The target was a bacterial WYL domain-containing protein, possibly a single domain of it. The site addressed by the binder, a nanobody, consisted mainly of strands, with adjoining loops and helical segments, and mixed hydrophobic side chains with charged and polar groups.

Target sequence: MLELIIDAINKRKEIIFTYSGLNRTAQPAAVGVSTAGNIVLRCFQTKGAHVTAGHEWDLCRVDQISNLSITENVFDDDPPNYRKGDRGMQKIFAEL

Starting nanobody: QVQLVESGGGLVQPGGSLRLSCAASGFTFSEHFMYWVRQPPGKGLEWVSGIEYDVSFQVYADSVEGRFTIIRDNDKKMVYLQMTSLKTEDTAVYYCAKGGGSSGDGPLDYEGQGTQVTVSS

A model of the two together, with the target as the first chain:
Amino acid sequence: MLELIIDAINKRKEIIFTYSGLNRTAQPAAVGVSTAGNIVLRCFQTKGAHVTAGHEWDLCRVDQISNLSITENVFDDDPPNYRKGDRGMQKIFAEL
Amino acid sequence: QVQLVESGGGLVQPGGSLRLSCAASGFTFSEHFMYWVRQPPGKGLEWVSGIEYDVSFQVYADSVEGRFTIIRDNDKKMVYLQMTSLKTEDTAVYYCAKGGGSSGDGPLDYEGQGTQVTVSS
């Protein structure tokens, strides 16, 4: 799974996955080790009934992601307010 | 009840090698990412390495990359840390850990006593 997420970030492809019982469609932005020590994905959610304006960003534990797939949807622009060097991560394996 | 039991530590000279072991029980081992963290003398815990559910992908702290190898055996419910080219800076108590709880980004679960690694000439 982690290798697929890194590939999706490097290729700027949207991903689909299940997290906290919800189906997610998101632009993956960074994957790394959080300040708490878990491997986490920072992503900008683009679809889903639970997604509301101003609340698209989520930090997901990779070990709680299921049913991950990479879509054919490439995103050229960085997600809104994206910044390199995610301050919630002590080590970044891949970022936009 | 979750149990993580570390072993294999010891006193070694700089440039030496050690292999740490972690025996896991009390949880579905194959459903958890596994980690090594360490506590150097007088310092807080440092994240060292992680490995996902299978053996397909491993990640390391910059300070140990190229010298340490994390290994898991799902059949034996074991995690290992193969350490080579050891430095005095690697002196620490080493703990294995699993991803914690059902809540979001909370602390890792590290419940063992740890195993002392001392690198000294």

All structures and binding effects described here were computed, and none was tested by experiment. Residues are numbered sequentially along each chain, not by an antibody scheme.

In the starting model, binder Phe33 and Tyr35 lay against target Ile39, while binder Asp62 and Glu65 formed salt bridges with target Lys91. The nanobody's long third hypervariable loop, CDR3, reached target Ser34, Gly37, Asn38 and Arg61. Each candidate was made from, and compared with, the best design so far, called the template.

The first candidate carried p.Glu52Leu, replacing a glutamate that hydrogen-bonded to the backbone of target Met1 and Leu2. It was predicted to bind more tightly and became the template. The leucine rested against target Leu2, and the backbone of binder Ser102 gained hydrogen bonds to target Arg61 and Gln64. A nonpolar side chain probably suited this spot because a carboxylate is costly to strip of water, even when it finds partners.

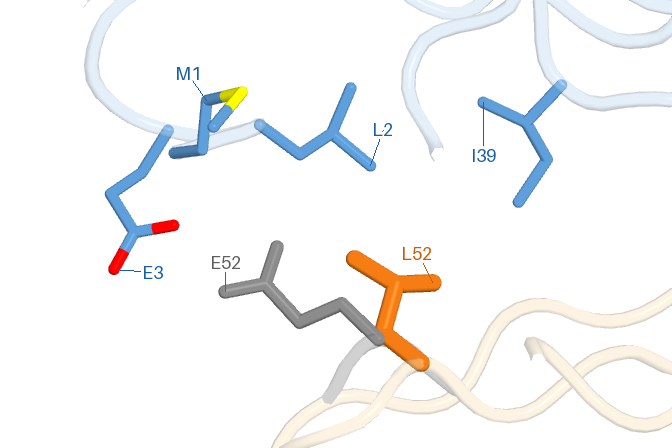
The p.Glu52Leu substitution beside target Met1, Leu2, Glu3 and Ile39, with the old side chain gray, the new one orange and target residues blue. The close-ups each come from a single predicted structure, whose polar contacts are dashed; the discussion ignores those that don't recur across predictions.

The substitutions p.Tyr35Leu and p.Leu108Asn were made together. The tyrosine had covered target Ile39 and hydrogen-bonded to its backbone, and the leucine had lain over target Gly37 and Asn38. The modelled interface deteriorated severely, leaving no reliable binding arrangement. Loss of the tyrosine hydroxyl, of the leucine's nonpolar surface, or of both could have been responsible.

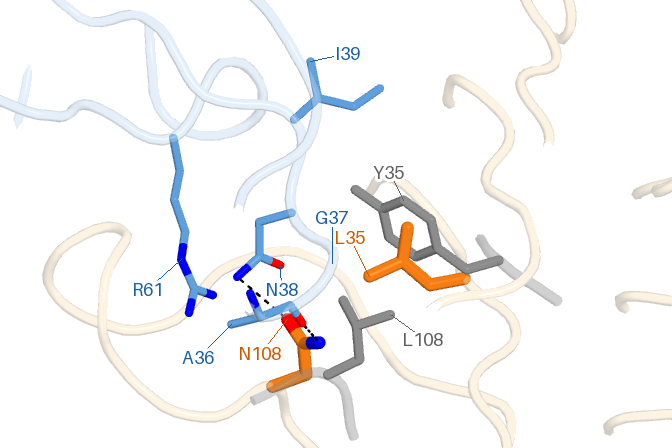
The p.Tyr35Leu and p.Leu108Asn substitutions near target Gly37, Asn38 and Ile39.

Another candidate combined p.Tyr35Lys, at the same contact with target Ile39, and p.Asp105Glu. The aspartate had hydrogen-bonded to target Ser34 and Asn38 and touched target Leu59. This nanobody was predicted to bind far more weakly and could not be placed with confidence. Lysine brought a charge toward a hydrophobic residue, while glutamate may have overreached the aspartate's partners.

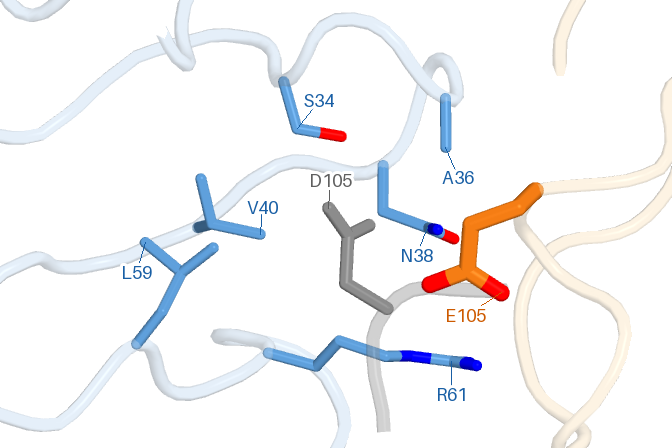
The p.Asp105Glu substitution, laid onto the template's pose, near target Ser34, Asn38 and Leu59.

Binder Val59, which contacted target Phe93, was changed by p.Val59Leu. The modelled interface deteriorated sharply, and no dependable pose emerged. Since both side chains are hydrophobic, shape was the likely issue: leucine is longer and branches farther from the backbone than valine.

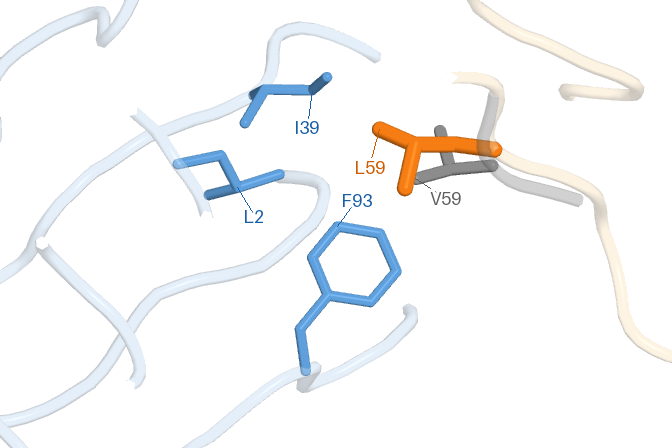
The p.Val59Leu substitution near target Leu2, Ile39 and Phe93.

The substitution p.Glu31Lys reversed the charge of a binder residue that had no consistent contact with the target. Predicted binding was essentially unchanged, and the template was kept. The lysine also found no lasting partner, which suggested that this position faced mostly solvent.

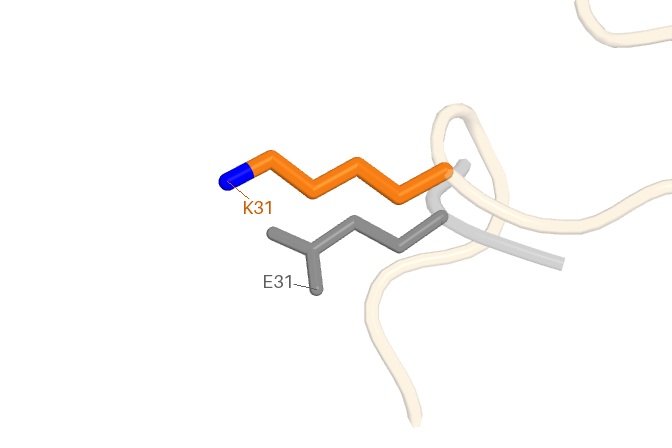
The p.Glu31Lys substitution, with no target residue close enough to be drawn.

Next, p.Val59Phe altered the valine beside target Phe93, and p.Gly100Gln replaced a glycine whose backbone hydrogen-bonded to target Arg61. The candidate was predicted to bind much more weakly, with no well-defined complex. The ring may have been too bulky, as leucine had seemed to be, although a new side chain could equally have distorted CDR3.

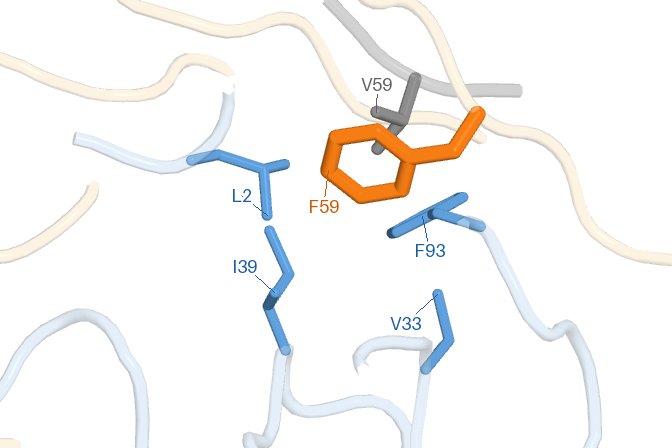
The p.Val59Phe substitution near target Leu2, Val33, Ile39 and Phe93.

With p.Asp105Thr, the aspartate bonded to target Ser34 and Asn38 was changed alone. The modelled interface deteriorated greatly, and the nanobody's position became uncertain. Threonine can form hydrogen bonds, but its neutral, branched side chain apparently could not stand in for the carboxylate in this template.

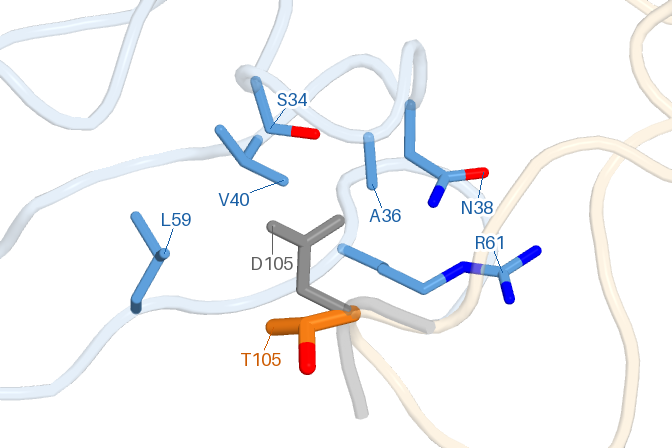
The p.Asp105Thr substitution near target Ser34, Asn38, Leu59 and Arg61.

The same aspartate was removed by p.Asp105Gly, accompanied by p.Ser102Leu at a serine whose backbone bonded to target Arg61 and Gln64. This pair was predicted to bind far more weakly and yielded no trustworthy pose. The result was consistent with a need for the aspartate, though an effect of the leucine could not be excluded.

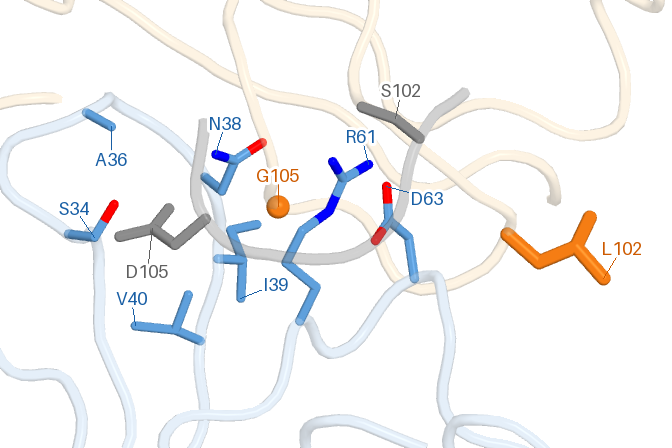
The p.Ser102Leu and p.Asp105Gly substitutions, laid onto the template's pose, near target Ser34, Asn38 and Arg61.

The substitution p.Glu31Lys, at the position without a steady partner, was then paired with p.Gly106Ser, where the glycine backbone hydrogen-bonded to target Asn38. The modelled interface improved, and both entered the template. Binder Ser106 kept that backbone bond, and Lys31 only grazed target Asp63. The backbone of binder Phe33 now bonded to target Asp63, and binder Tyr35 and Trp47 reached target Asn38 and Gln90, respectively. Binder Ser102 lost its bonds to target Arg61 and Gln64, and binder Phe57 left target Glu3. Because the lysine alone had made little difference, the serine probably contributed, perhaps by restricting the loop's flexibility, though the two may have acted jointly.

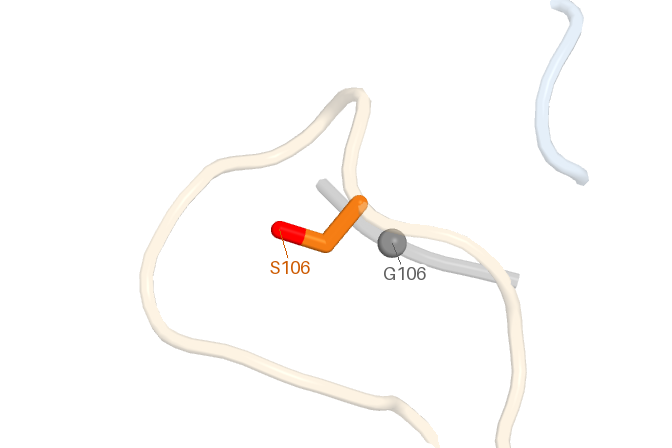
The p.Gly106Ser substitution, with no target residue near enough to be drawn.

The substitution p.Phe33Ser shrank a residue that lay against target Ile39, Val62 and Asp63 and bonded to Asp63 through its backbone. The candidate was predicted to bind more tightly and was carried forward. Serine preserved both the bond and the contact with Asp63. Binder Val59 now reached target Ile39, while binder Tyr53 lost its hydrogen bond to the backbone of target Asp63. A small polar residue may have been a better neighbour for the carboxylate, and may have let the surfaces settle closer.

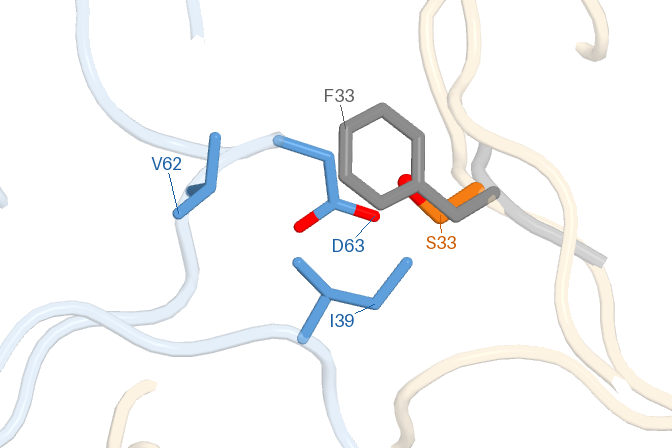
The p.Phe33Ser substitution near target Ile39, Val62 and Asp63.

Prolines were introduced by p.Tyr53Pro, at a contact with target Asp63, and p.Leu108Pro, over target Gly37 and Asn38. The modelled interface deteriorated severely, although both prolines retained those neighbours. Among other shifts, binder Tyr35 lost contact with target Asn38, and binder Trp47 lost a hydrogen bond to the backbone of target Gly37. Proline constrains the main chain and lacks an amide hydrogen, so either substitution could have displaced surrounding residues.

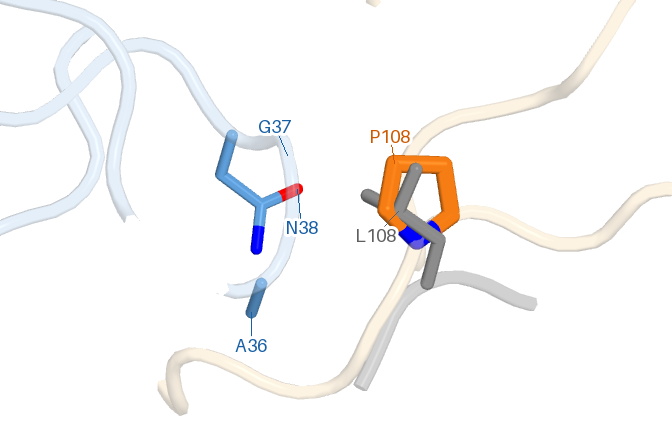
The p.Leu108Pro substitution near target Ala36, Gly37 and Asn38.

In p.His32Arg, the histidine being replaced had only brushed target Arg61, Asp63 and Gln64. The candidate was predicted to bind more weakly. The new arginine lay close to target Arg61, and repulsion between the positive charges probably outweighed a backbone hydrogen bond that binder Gly100 regained to the same residue.

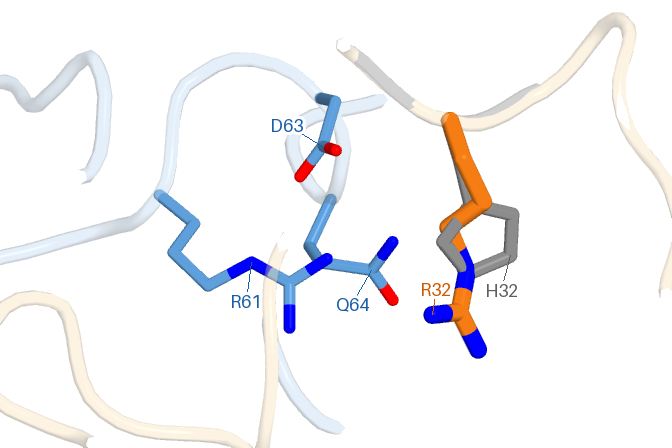
The p.His32Arg substitution near target Arg61, Asp63 and Gln64.

The substitution p.Tyr53Phe removed the hydroxyl from a ring resting on target Asp63. The modelled interface was about as good as before, and the template kept its tyrosine. Phenylalanine made the same contact, suggesting that the hydroxyl added little at this stage.

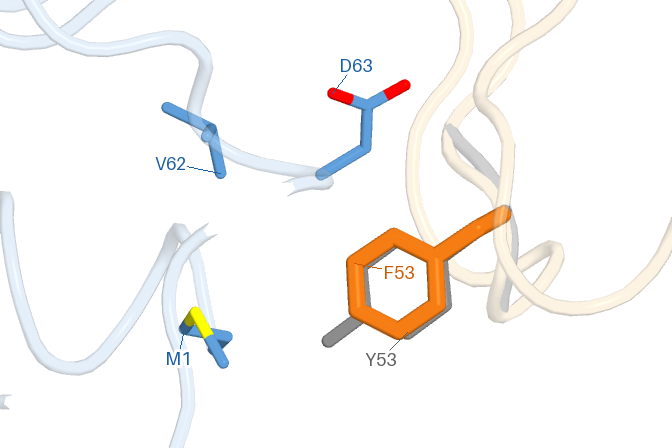
The p.Tyr53Phe substitution near target Met1, Val62 and Asp63.

Binder Phe57, which lay against target Leu2 and Phe93, was replaced in p.Phe57Pro. This candidate was predicted to bind much more weakly. Proline touched target Leu2 and Glu3 but missed Phe93, and binder Val59 withdrew from target Val33 and Lys91. Removing the aromatic ring while constraining the backbone probably loosened the whole hydrophobic cluster.

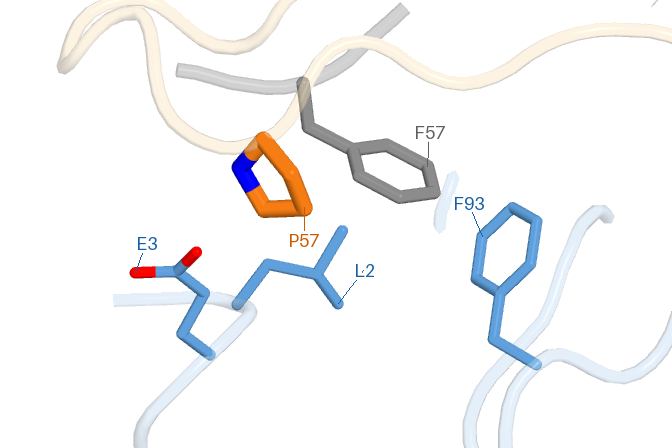
The p.Phe57Pro substitution near target Leu2, Glu3 and Phe93.

In another pairing, p.Tyr35Asn shortened the residue that covered target Asn38 and Ile39 and bonded to the latter's backbone, and p.Ser102Val changed one whose backbone now bonded to target Tyr19. The modelled interface deteriorated greatly. Valine kept the bond to Tyr19, whereas asparagine made only glancing contact with target Gly37, and binder Leu108 lost target Asn38. These contacts pointed to the missing tyrosine, although the two effects were not separated.

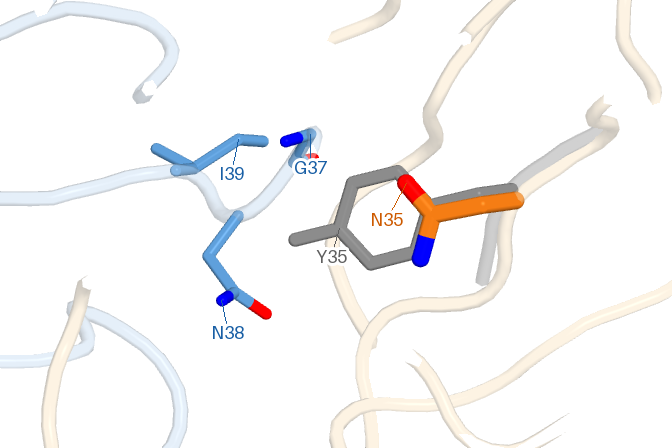
The p.Tyr35Asn substitution near target Gly37, Asn38 and Ile39.

The substitutions p.His32Tyr and p.Val59Ile changed the histidine at the fringe of target Arg61, Asp63 and Gln64, and the valine nestled among target Val33, Ile39, Lys91 and Phe93. The nanobody was predicted to bind more weakly. Tyrosine only skimmed target Arg61 and Asp63, while isoleucine kept the valine's partners except target Val33. Added bulk at either position may have spoiled the fit.

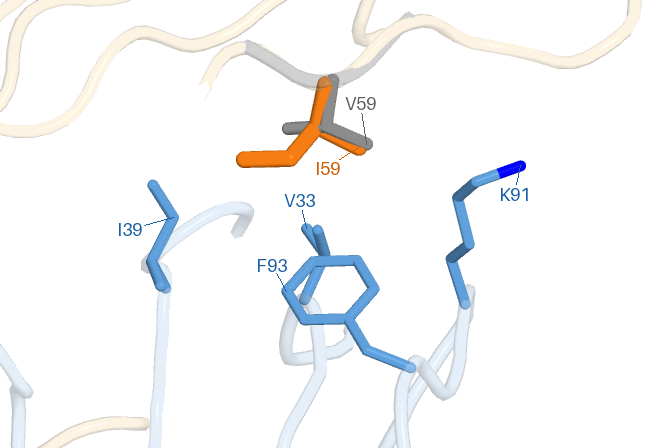
The p.Val59Ile substitution near target Val33, Ile39, Lys91 and Phe93.

The reversion p.Ser106Gly, at the backbone bond to target Asn38, was combined with p.Leu108Pro, at the contact with target Gly37 and Asn38. The modelled interface deteriorated drastically, and no credible placement remained. Freeing the backbone at one point and locking it nearby may have changed the shape of CDR3.

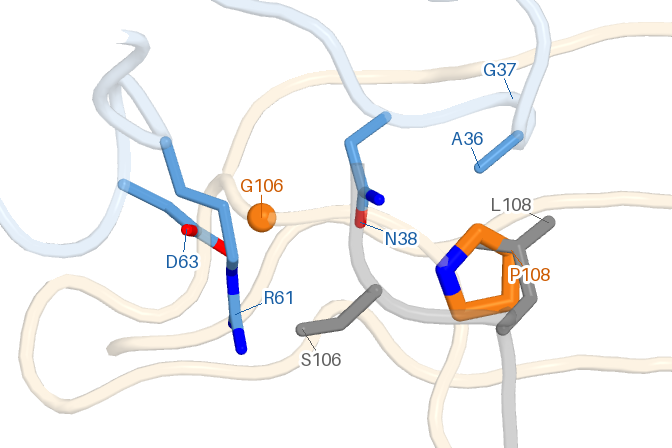
The p.Ser106Gly and p.Leu108Pro substitutions, laid onto the template's pose, near target Ala36, Gly37 and Asn38.

The substitution p.Leu52Phe enlarged a leucine that by then rested on target Ile39. The candidate was predicted to bind more weakly. The ring lay against target Val62 and Asp63 instead, and binder Val59 also lost touch with target Ile39. Taken with the original glutamate, this suggested a position suited to a nonpolar side chain of moderate size.

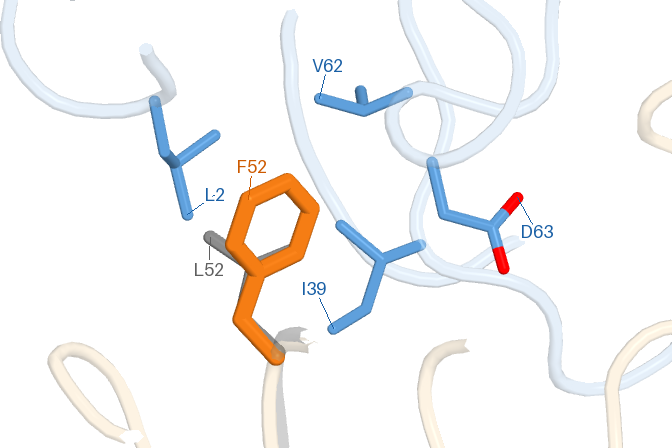
The p.Leu52Phe substitution near target Leu2, Ile39, Val62 and Asp63.

The best design overall carried p.Glu31Lys, p.Phe33Ser, p.Glu52Leu and p.Gly106Ser. It was predicted to bind far more tightly than the starting nanobody, and its interface was modelled with confidence.

Its sequence: QVQLVESGGGLVQPGGSLRLSCAASGFTFSKHSMYWVRQPPGKGLEWVSGILYDVSFQVYADSVEGRFTIIRDNDKKMVYLQMTSLKTEDTAVYYCAKGGGSSGDSPLDYEGQGTQVTVSS

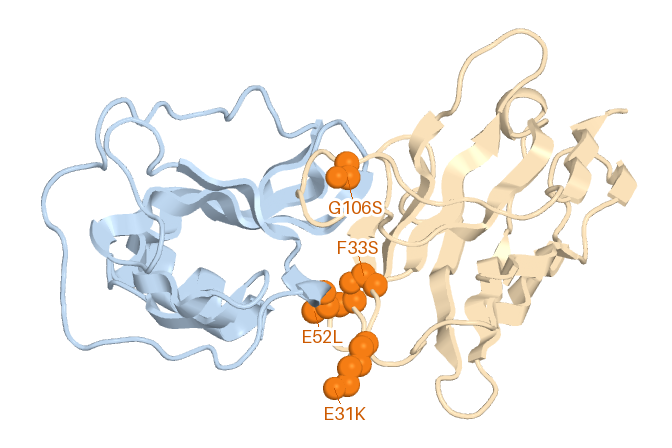
The whole final complex, with the target pale blue, the binder pale orange and the side chains that differ from the start as orange spheres.

The predictions favoured a binder that covered target Leu2, Val33, Ile39 and Phe93 with closely sized hydrophobic side chains: leucine at binder position 52, phenylalanine at 57 and a compact valine at 59. Binder Tyr35, Trp47 and Leu108 lined the target strand from Gly37 to Ile39, the aromatic pair also bonding to its backbone. Every candidate that replaced Tyr35 or Leu108 fared far worse in the models, although neither was changed alone.

Beside target Asp63, the models preferred serine to phenylalanine at binder position 33 and accepted either tyrosine or phenylalanine at 53. Binder Asp62 and Glu65, never varied, supplied acidic partners for target Lys91. CDR3 bonded to target Tyr19, Ser34, Asn38, Leu59 and Arg61 through its backbone, with serine apparently favoured at binder position 106. Binder Asp105 seemed worth keeping, although in the final model the neighbouring Gly104 backbone had taken over its partners. The predictions argued against larger residues at binder positions 52 and 59, a positive charge at 32 beside target Arg61, and proline at 57 or, less certainly, at 53 and 108.